# Side-chain substitutions in a minibinder against a bacterial DUF1440 protein

The target is a bacterial DUF1440 domain-containing protein.

Target sequence: MRKPLNNILIGAAAGAAATWLMDQITTKMYEAQPQEITDRENAVRGDKTAYEIASEKIFHTDKFGTAIHWALGISAGVLYGALRNRTPFRYGSGVAFGVAFWLLMDELANTALGLTPPPKQFPWQTHARGLAGHAVLGAALELPYDAMDVGH

Starting minibinder sequence: MKKYRVKKVFPDRDRAFKVFDQKGNLVAFAYRPKKSKSKRFTFYPLEGVDFKPSEEEKEELQELIKELQ

This is the structural model for those sequences.
Amino acid sequence: MRKPLNNILIGAAAGAAATWLMDQITTKMYEAQPQEITDRENAVRGDKTAYEIASEKIFHTDKFGTAIHWALGISAGVLYGALRNRTPFRYGSGVAFGVAFWLLMDELANTALGLTPPPKQFPWQTHARGLAGHAVLGAALELPYDAMDVGH
Amino acid sequence: MKKYRVKKVFPDRDRAFKVFDQKGNLVAFAYRPKKSKSKRFTFYPLEGVDFKPSEEEKEELQELIKELQ
Repeated sequence: MRKPLNNILIGAAAGAAATWLMDQITTKMYEAQPQEITDRENAVRGDKTAYEIASEKIFHTDKFGTAIHWALGISAGVLYGALRNRTPFRYGSGVAFGVAFWLLMDELANTALGLTPPPKQFPWQTHARGLAGHAVLGAALELPYDAMDVGH
Repeated sequence: MKKYRVKKVFPDRDRAFKVFDQKGNLVAFAYRPKKSKSKRFTFYPLEGVDFKPSEEEKEELQELIKELQ
């Protein structure tokens, strides 16, 4: 009877750790890319992240963008904990979940909600970095369950 | 008759603009990095779009952007 609560608590902690790890990877990729690509990305988005735009829409200030980023990552961890025993996520690593989360949130929901321009306006490096980061996020979300020898 | 029209990417930002042709098609972005020493904007054409403004047209775009700031 304690498995659903344990998965939520593990999921929240995993979400925070996975978000930190994803941020390390995506930051390294962002810093390594040519300045022209960085400028092109910023030209498209206007120097604001989707999280800063969301902060303005909800709280009428952009200063809670970082908090929203972390809340979403922790929420992804909790959601993964709830879904990891269900098809299709019961048959693999967390990578499939991380990629699905990225596709649904970063590539679809953000533009549908007016938080980013359409995905096709960004250079391919933006999408590649997002995909790689969320693959890492997803893999990292499963690690605590492997460490505790908890199956699907 | 102006060949191009510009709009801000976001209403409260003055460093990034969308560039539209006479038909209303998005053709490029204009951007000036926060730490740029120049007040002039660089143009980034969309992939597959024929955006090759003359030097006179580039100056017209810079003035249109200035009017929106």

All structures and outcomes described here are computational predictions, and none is a laboratory measurement.

1. The first design changes binder Asp12 to Tyr, Arg13 to Met and Tyr31 to His. Loop residues Asp12 and Arg13 form salt bridges with target Lys48 and Asp62, respectively, while Tyr31, in the third strand, rests on target Asp39, Asn42 and Ala43 and hydrogen-bonds to Asp47. The combination is predicted to bind more weakly than the starting sequence, which remains the current lead. Tyr12 meets target Ile53 and Glu56, and Met13 meets Gly46 and Lys48, but both salt bridges disappear. His31 keeps the hydrogen bond without reaching Asp39. No single substitution can be blamed.

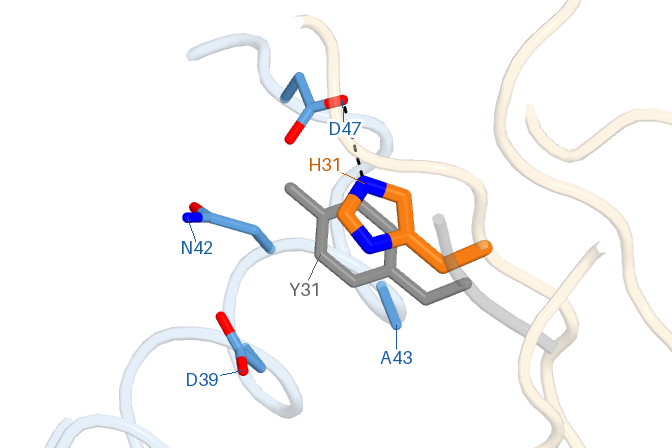
Binder Tyr31 to His beside target Asp39, Asn42, Ala43 and Asp47, with the old side chain gray, the new one orange and target residues blue. Dashes in these pictures mark polar contacts in a single prediction; the text follows the consensus of the predictions, so the two can differ.

2. Binder Ala16, in the second strand, only grazes target Asn42, Ala43 and Gly46. Changing Ala16 to Leu is predicted to be severely damaging, and the substitution is discarded. No reliable binding arrangement emerges. The position faces the end of a target helix, where there is probably too little room for leucine.

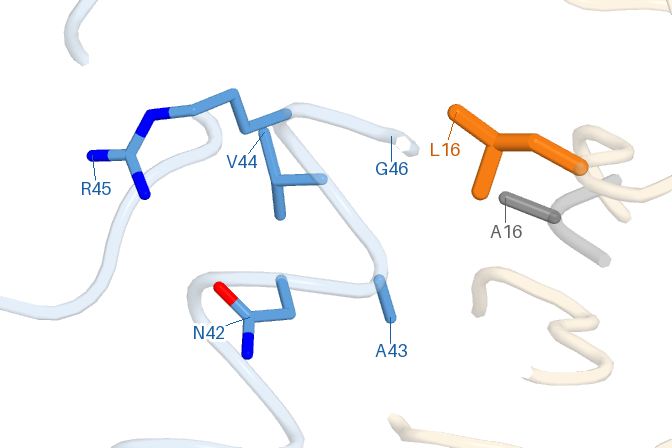
Binder Ala16 to Leu opposite target Asn42 to Gly46.

3. The next design changes binder Tyr31 to Asn, removing the ring that spans target Asp39, Asn42, Ala43 and Asp47. Predicted binding is sharply reduced, so tyrosine stays. The binder's placement becomes uncertain. Asparagine can form hydrogen bonds, but is probably too short to cover this surface and reach Asp47.

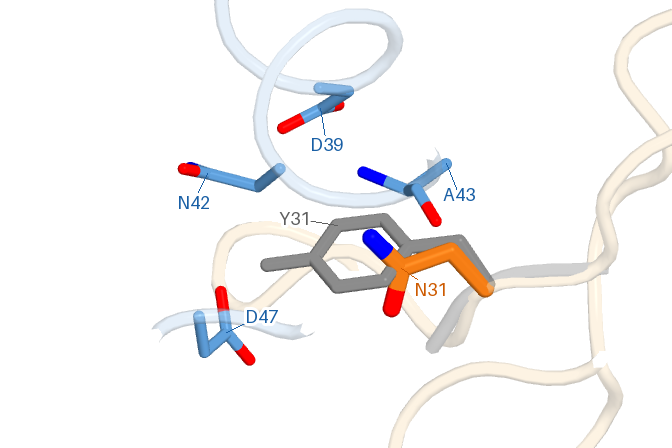
Binder Tyr31 to Asn, overlaid on the earlier pose, with target Asp39, Asn42, Ala43 and Asp47.

4. Binder Leu46 sits in a loop and has no persistent contact with the target. Changing Leu46 to Phe is predicted to improve binding, and this design becomes the current lead. The ring lies against target Gln121, plausibly because it reaches farther and offers a broader face than leucine. Elsewhere, binder Arg13 gains a salt bridge with target Glu56, and binder Val9 leaves target Gly46.

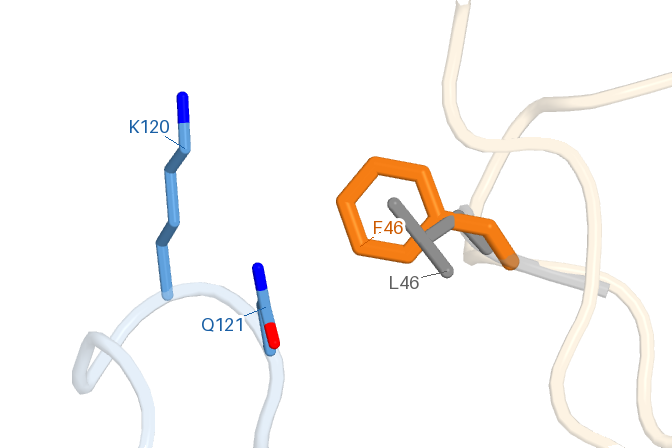
Binder Leu46 to Phe near target Lys120 and Gln121.

5. Binder Phe29, in the third strand, lies against target Ala43, Val44 and Gln121. The substitution Phe29 to Tyr is predicted to destabilize the complex markedly and is not retained. The ring keeps its neighbours and adds a hydrogen bond to Gln121, so the contacts do not explain the loss. One possibility is that a hydroxyl is costly to accommodate beside the nonpolar Ala43 and Val44.

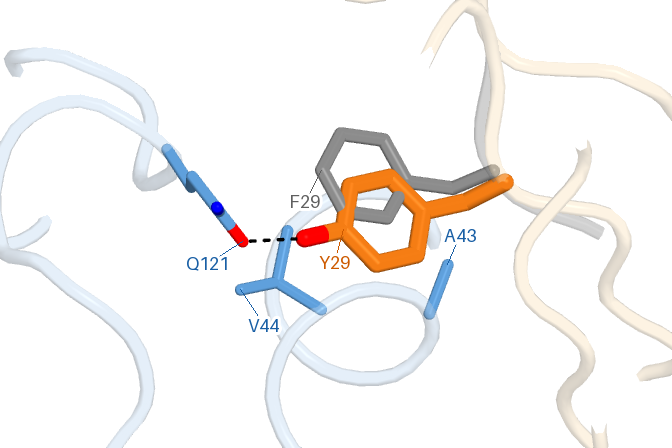
Binder Phe29 to Tyr with target Ala43, Val44 and Gln121.

6. Changing binder Arg15 to Lys alters a loop residue that touches target Asp47 and forms a salt bridge with it. This design is predicted to bind more weakly, leaving the current lead in place. Lysine still touches Asp47, but the bridge is gone, as is the one between binder Arg13 and target Glu56. Arginine's longer reach and flat guanidinium group probably suit this site better.

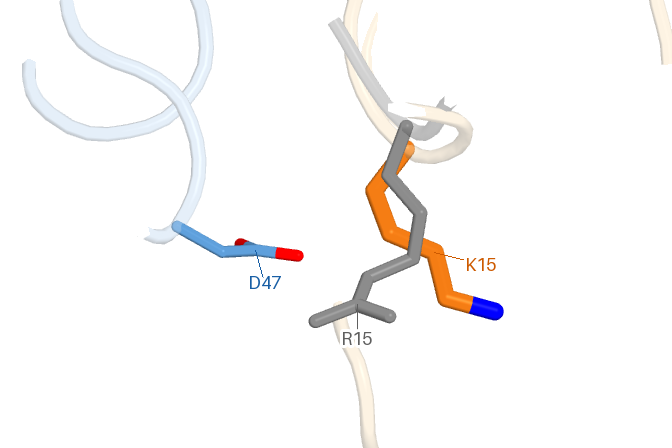
Binder Arg15 to Lys beside target Asp47.

7. Binder Arg13 lies along target Lys48, despite their like charges, and pairs with target Glu56. Changing Arg13 to Asp is predicted to impair binding severely, and arginine is kept. Aspartate hydrogen-bonds to the backbone of target Asp47, but sits near that residue's negative charge and loses the Glu56 bridge. Both repulsion and the loss of arginine's long, hydrogen-donating side chain may contribute.

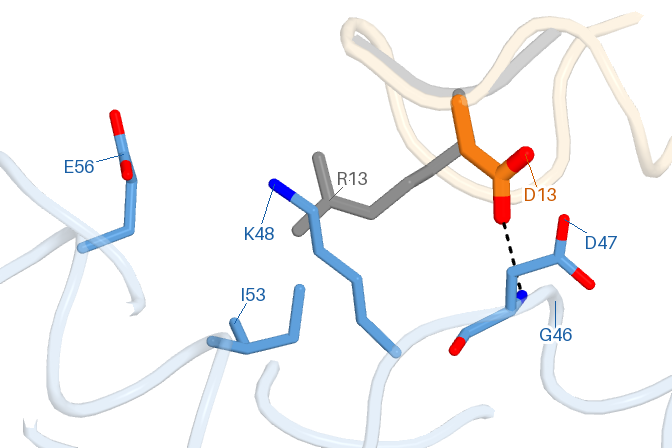
Binder Arg13 to Asp among target Gly46, Asp47, Lys48, Ile53 and Glu56.

8. In the current lead, binder loop residue Phe10 rests on target Leu115, Thr116 and Pro117. The substitution Phe10 to Asn is predicted to be advantageous and is carried forward. Asparagine hydrogen-bonds to the backbone of target Arg45 and Gly46 and touches Lys48. Binder Val9 regains target Gly46, and binder Asp12 bridges to Lys48, although Arg13 loses its bridge to target Glu56. A small amide seems to suit this loop's exposed backbone, outweighing the lost aromatic packing.

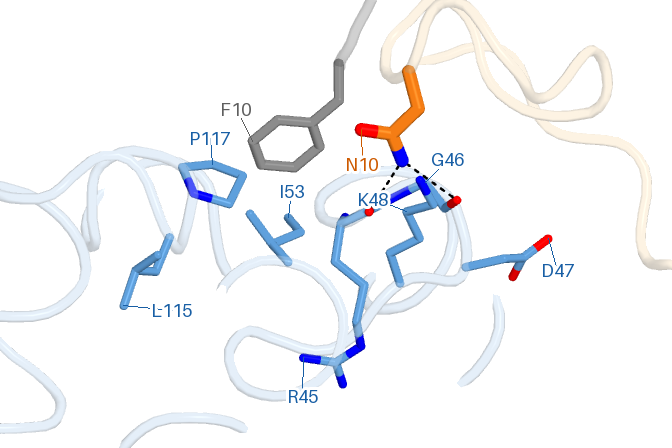
Binder Phe10 to Asn with target Arg45, Gly46, Lys48, Leu115 and Pro117.

9. This design changes binder Asp12 to Tyr, Ala16 to Thr and Lys18 to Gln. Asp12 pairs with target Lys48 but lies near the similarly charged Glu56, Ala16 touches target Ala43, and Lys18, also in the second strand, has no lasting contact. Together the substitutions are predicted to stabilize the complex, and all are adopted. The binder shifts position. Tyr12 lies on target Ile53, Glu56 and Lys57; Thr16 hydrogen-bonds to the Ala43 backbone and touches target Gly46; and Gln18 hydrogen-bonds to target Gln121. Binder Asn10 loses its backbone hydrogen bonds, while Arg13 gains bonds to the backbone of target Arg45 and Lys48. The gain cannot be assigned to one substitution here, and Tyr12 also belonged to the less favorable first design.

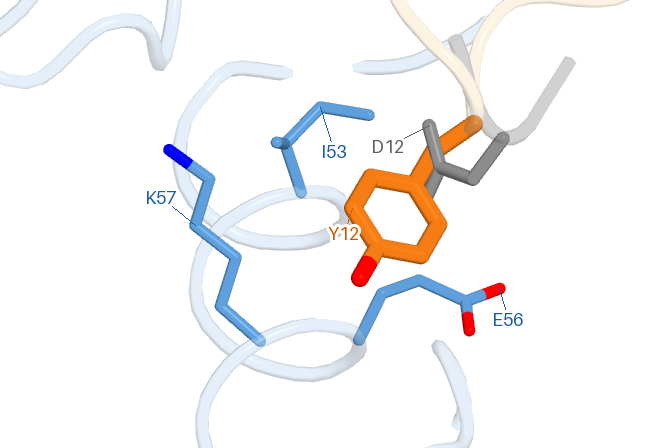
Binder Asp12 to Tyr beside target Ile53, Glu56 and Lys57, with the old binder overlaid on the new pose.

10. The next substitutions are binder Arg13 to Val, Arg15 to Ala and Gln18 to Leu. Arg13 now hydrogen-bonds to the backbone of target Arg45, Lys48 and Leu115, Arg15 covers target Gly46 and Asp47, and Gln18 bonds to target Gln121. Predicted binding falls steeply, and the current lead stands. No dependable pose is found. None of the new side chains can form hydrogen bonds, a likely cause, although their separate effects are unresolved.

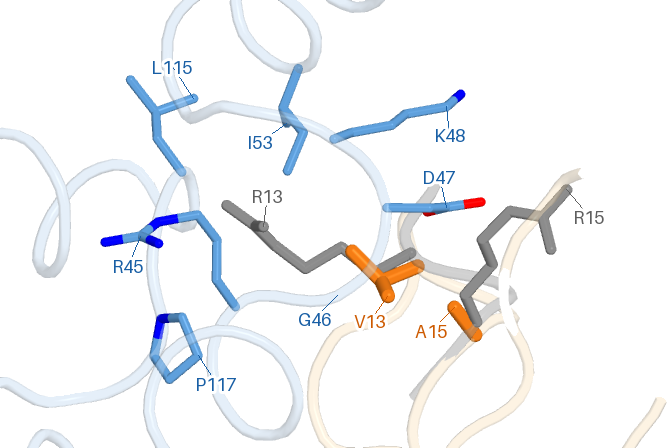
Binder Arg13 to Val and Arg15 to Ala near target Arg45, Gly46, Asp47, Lys48 and Leu115.

11. Binder Ser54 occupies a loop with no regular target contact. With Ser54 to Thr, predicted binding is essentially unchanged, and the current lead keeps serine. Threonine also stays clear of the target, so its extra methyl group presumably has little to act on.

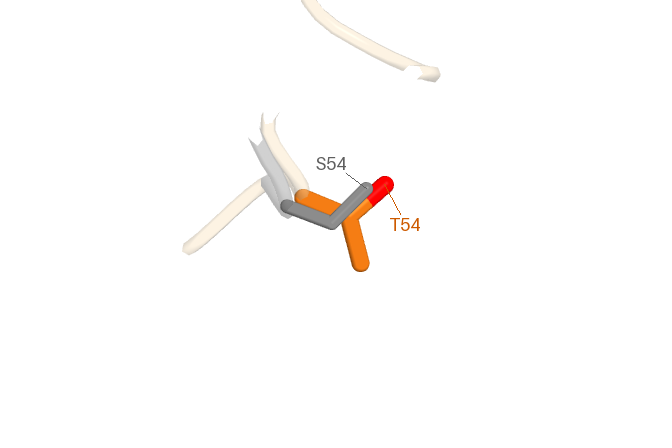
Binder Ser54 to Thr, with no target residue close enough to be drawn.

12. Changing binder Thr16 to Val replaces a hydroxyl with a methyl group in the residue that bonds to the target Ala43 backbone and touches Gly46. The design is predicted to bind much more weakly and is set aside. Valine merely rests on Ala43, while binder Arg15 and Tyr31 both lose contact with target Gly46. Since valine and threonine are similar in shape, the hydroxyl's hydrogen bond is probably what matters.

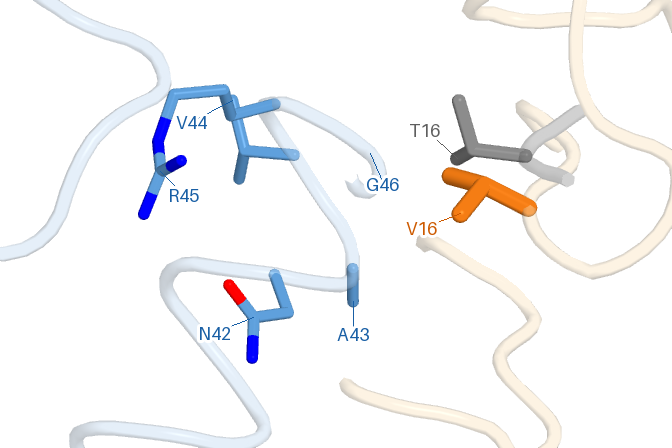
Binder Thr16 to Val opposite target Asn42 to Gly46.

13. Binder Leu26, a loop residue, lies against target Gln121. Changing Leu26 to Arg is predicted to destabilize the complex greatly, so leucine remains. Arginine brings a positive charge close to target Lys120, and both it and binder Phe46 lack contact with Gln121. Repulsion probably disturbs the packing along this edge of the interface.

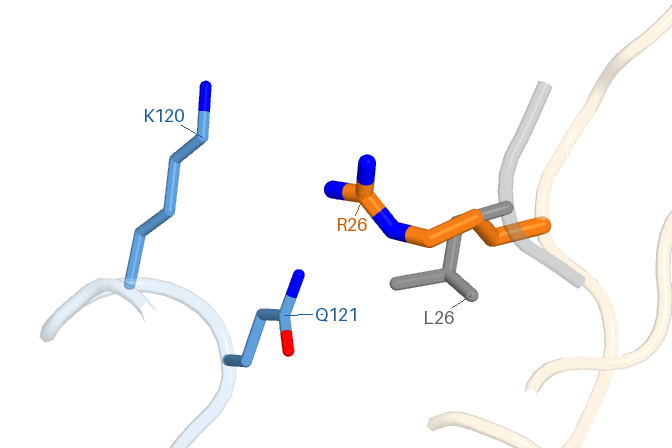
Binder Leu26 to Arg near target Lys120 and Gln121.

14. Binder loop residue Lys34 hydrogen-bonds to target Asp47 through its backbone. The substitution Lys34 to Ala is predicted to impair binding and is not kept. That bond survives, and binder Arg15 trades contact with target Gly46 for a salt bridge with Asp47, so the contacts offer no clear explanation. Lysine may provide a longer-range attraction to the acidic Asp47.

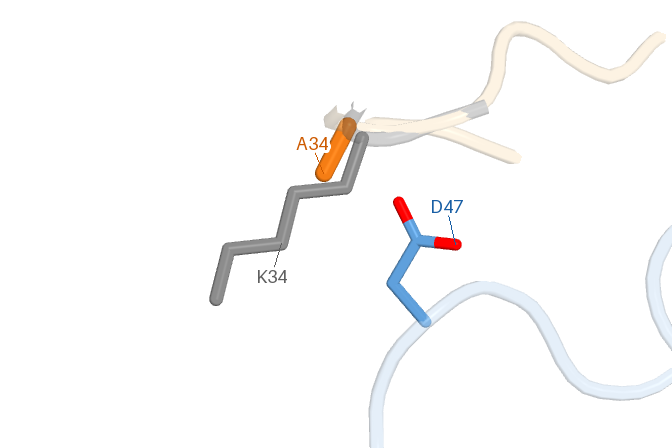
Binder Lys34 to Ala beside target Asp47.

15. Changing binder Arg13 to Lys preserves the charge of the residue that bonds to the backbone of target Arg45, Lys48 and Leu115 and leans on Ile53. The substitution is predicted to be highly damaging, and the current lead is retained. The binder has no well-defined position. Charge alone appears insufficient: a guanidinium group can donate hydrogen bonds across a span that lysine's amine cannot cover.

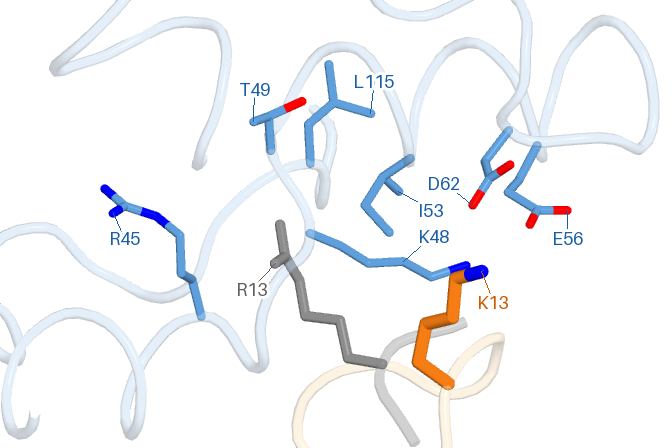
Binder Arg13 to Lys, overlaid on the earlier pose, with target Arg45, Lys48, Ile53, Glu56 and Leu115.

16. Binder Gln18 hydrogen-bonds to target Gln121, and Gln18 to Lys restores the starting residue. Predicted binding is greatly reduced, so glutamine stays. Lysine makes no sustained target contact. This isolated reversal supports a role for Gln18 in the ninth design's gain, probably because its neutral amide pairs well with the amide of Gln121.

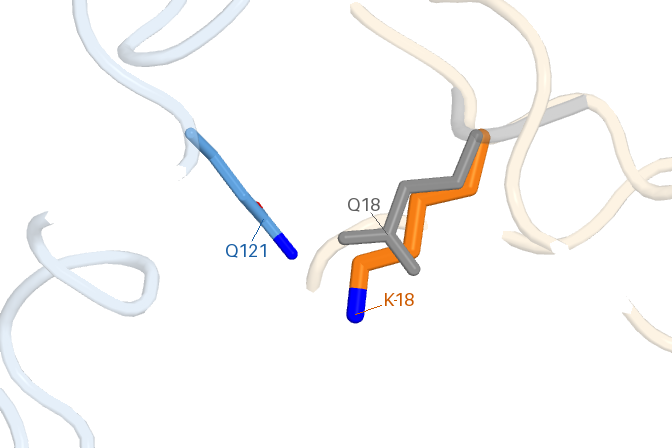
Binder Gln18 to Lys beside target Gln121.

17. Changing binder Thr16 to Ser removes the methyl group from the residue that bonds to the target Ala43 backbone and touches Gly46. The design is predicted to bind more weakly, though the loss is smaller than with valine, and threonine is retained. Serine bonds instead to the backbone of target Asn42 and leaves Gly46, while binder Arg13 loses its bond to target Leu115. The methyl group probably supplies packing and orients the hydroxyl.

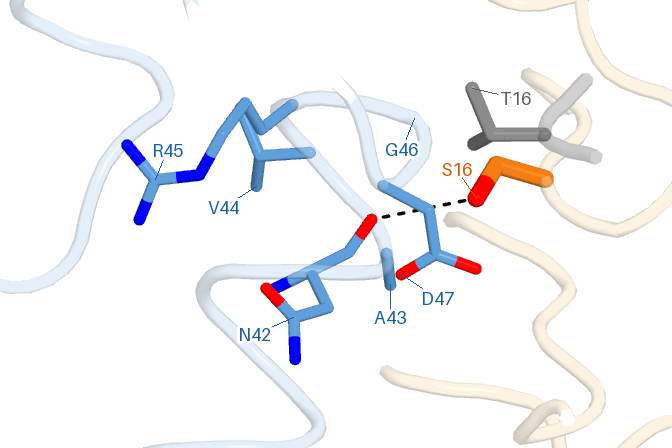
Binder Thr16 to Ser opposite target Asn42 to Asp47.

The best overall is the ninth design, which carries Phe10 to Asn, Asp12 to Tyr, Ala16 to Thr, Lys18 to Gln and Leu46 to Phe. It is predicted to bind far more tightly than the starting minibinder, with a confidently modelled interface.

Final sequence: MKKYRVKKVNPYRDRTFQVFDQKGNLVAFAYRPKKSKSKRFTFYPFEGVDFKPSEEEKEELQELIKELQ

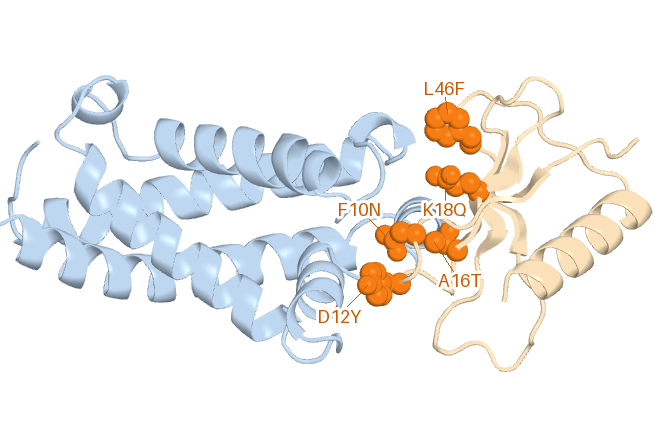
The final complex, with the target pale blue, the binder pale orange and side chains that differ from the start shown as orange spheres.

The predictions favor a binder that supplies precisely placed hydrogen bonds to the target's Ala43 to Lys48 segment. They call for arginine at binder position 13 to span backbone groups, threonine at 16 to combine a hydroxyl with compact packing, and tyrosine at 31 to cover the helix end and reach target Asp47. Near that aspartate, binder Arg15 is preferred to lysine and Lys34 to alanine.

Around target Gln121, the predictions favor an amide at binder position 18 and nonpolar side chains at 26, 29 and 46, with Phe29 also covering target Ala43 and Val44. Binder Tyr12 covers the target helix at Ile53, Glu56 and Lys57, although its separate benefit is untested, and Asn10 helps in an earlier pose but has no steady contact in the final one. The changes to avoid are shortening binder residues 13 or 31, placing a purely hydrocarbon branched side chain at 16, adding a hydroxyl at 29, and introducing positive charge at 18 or 26, near target Lys120 and Gln121.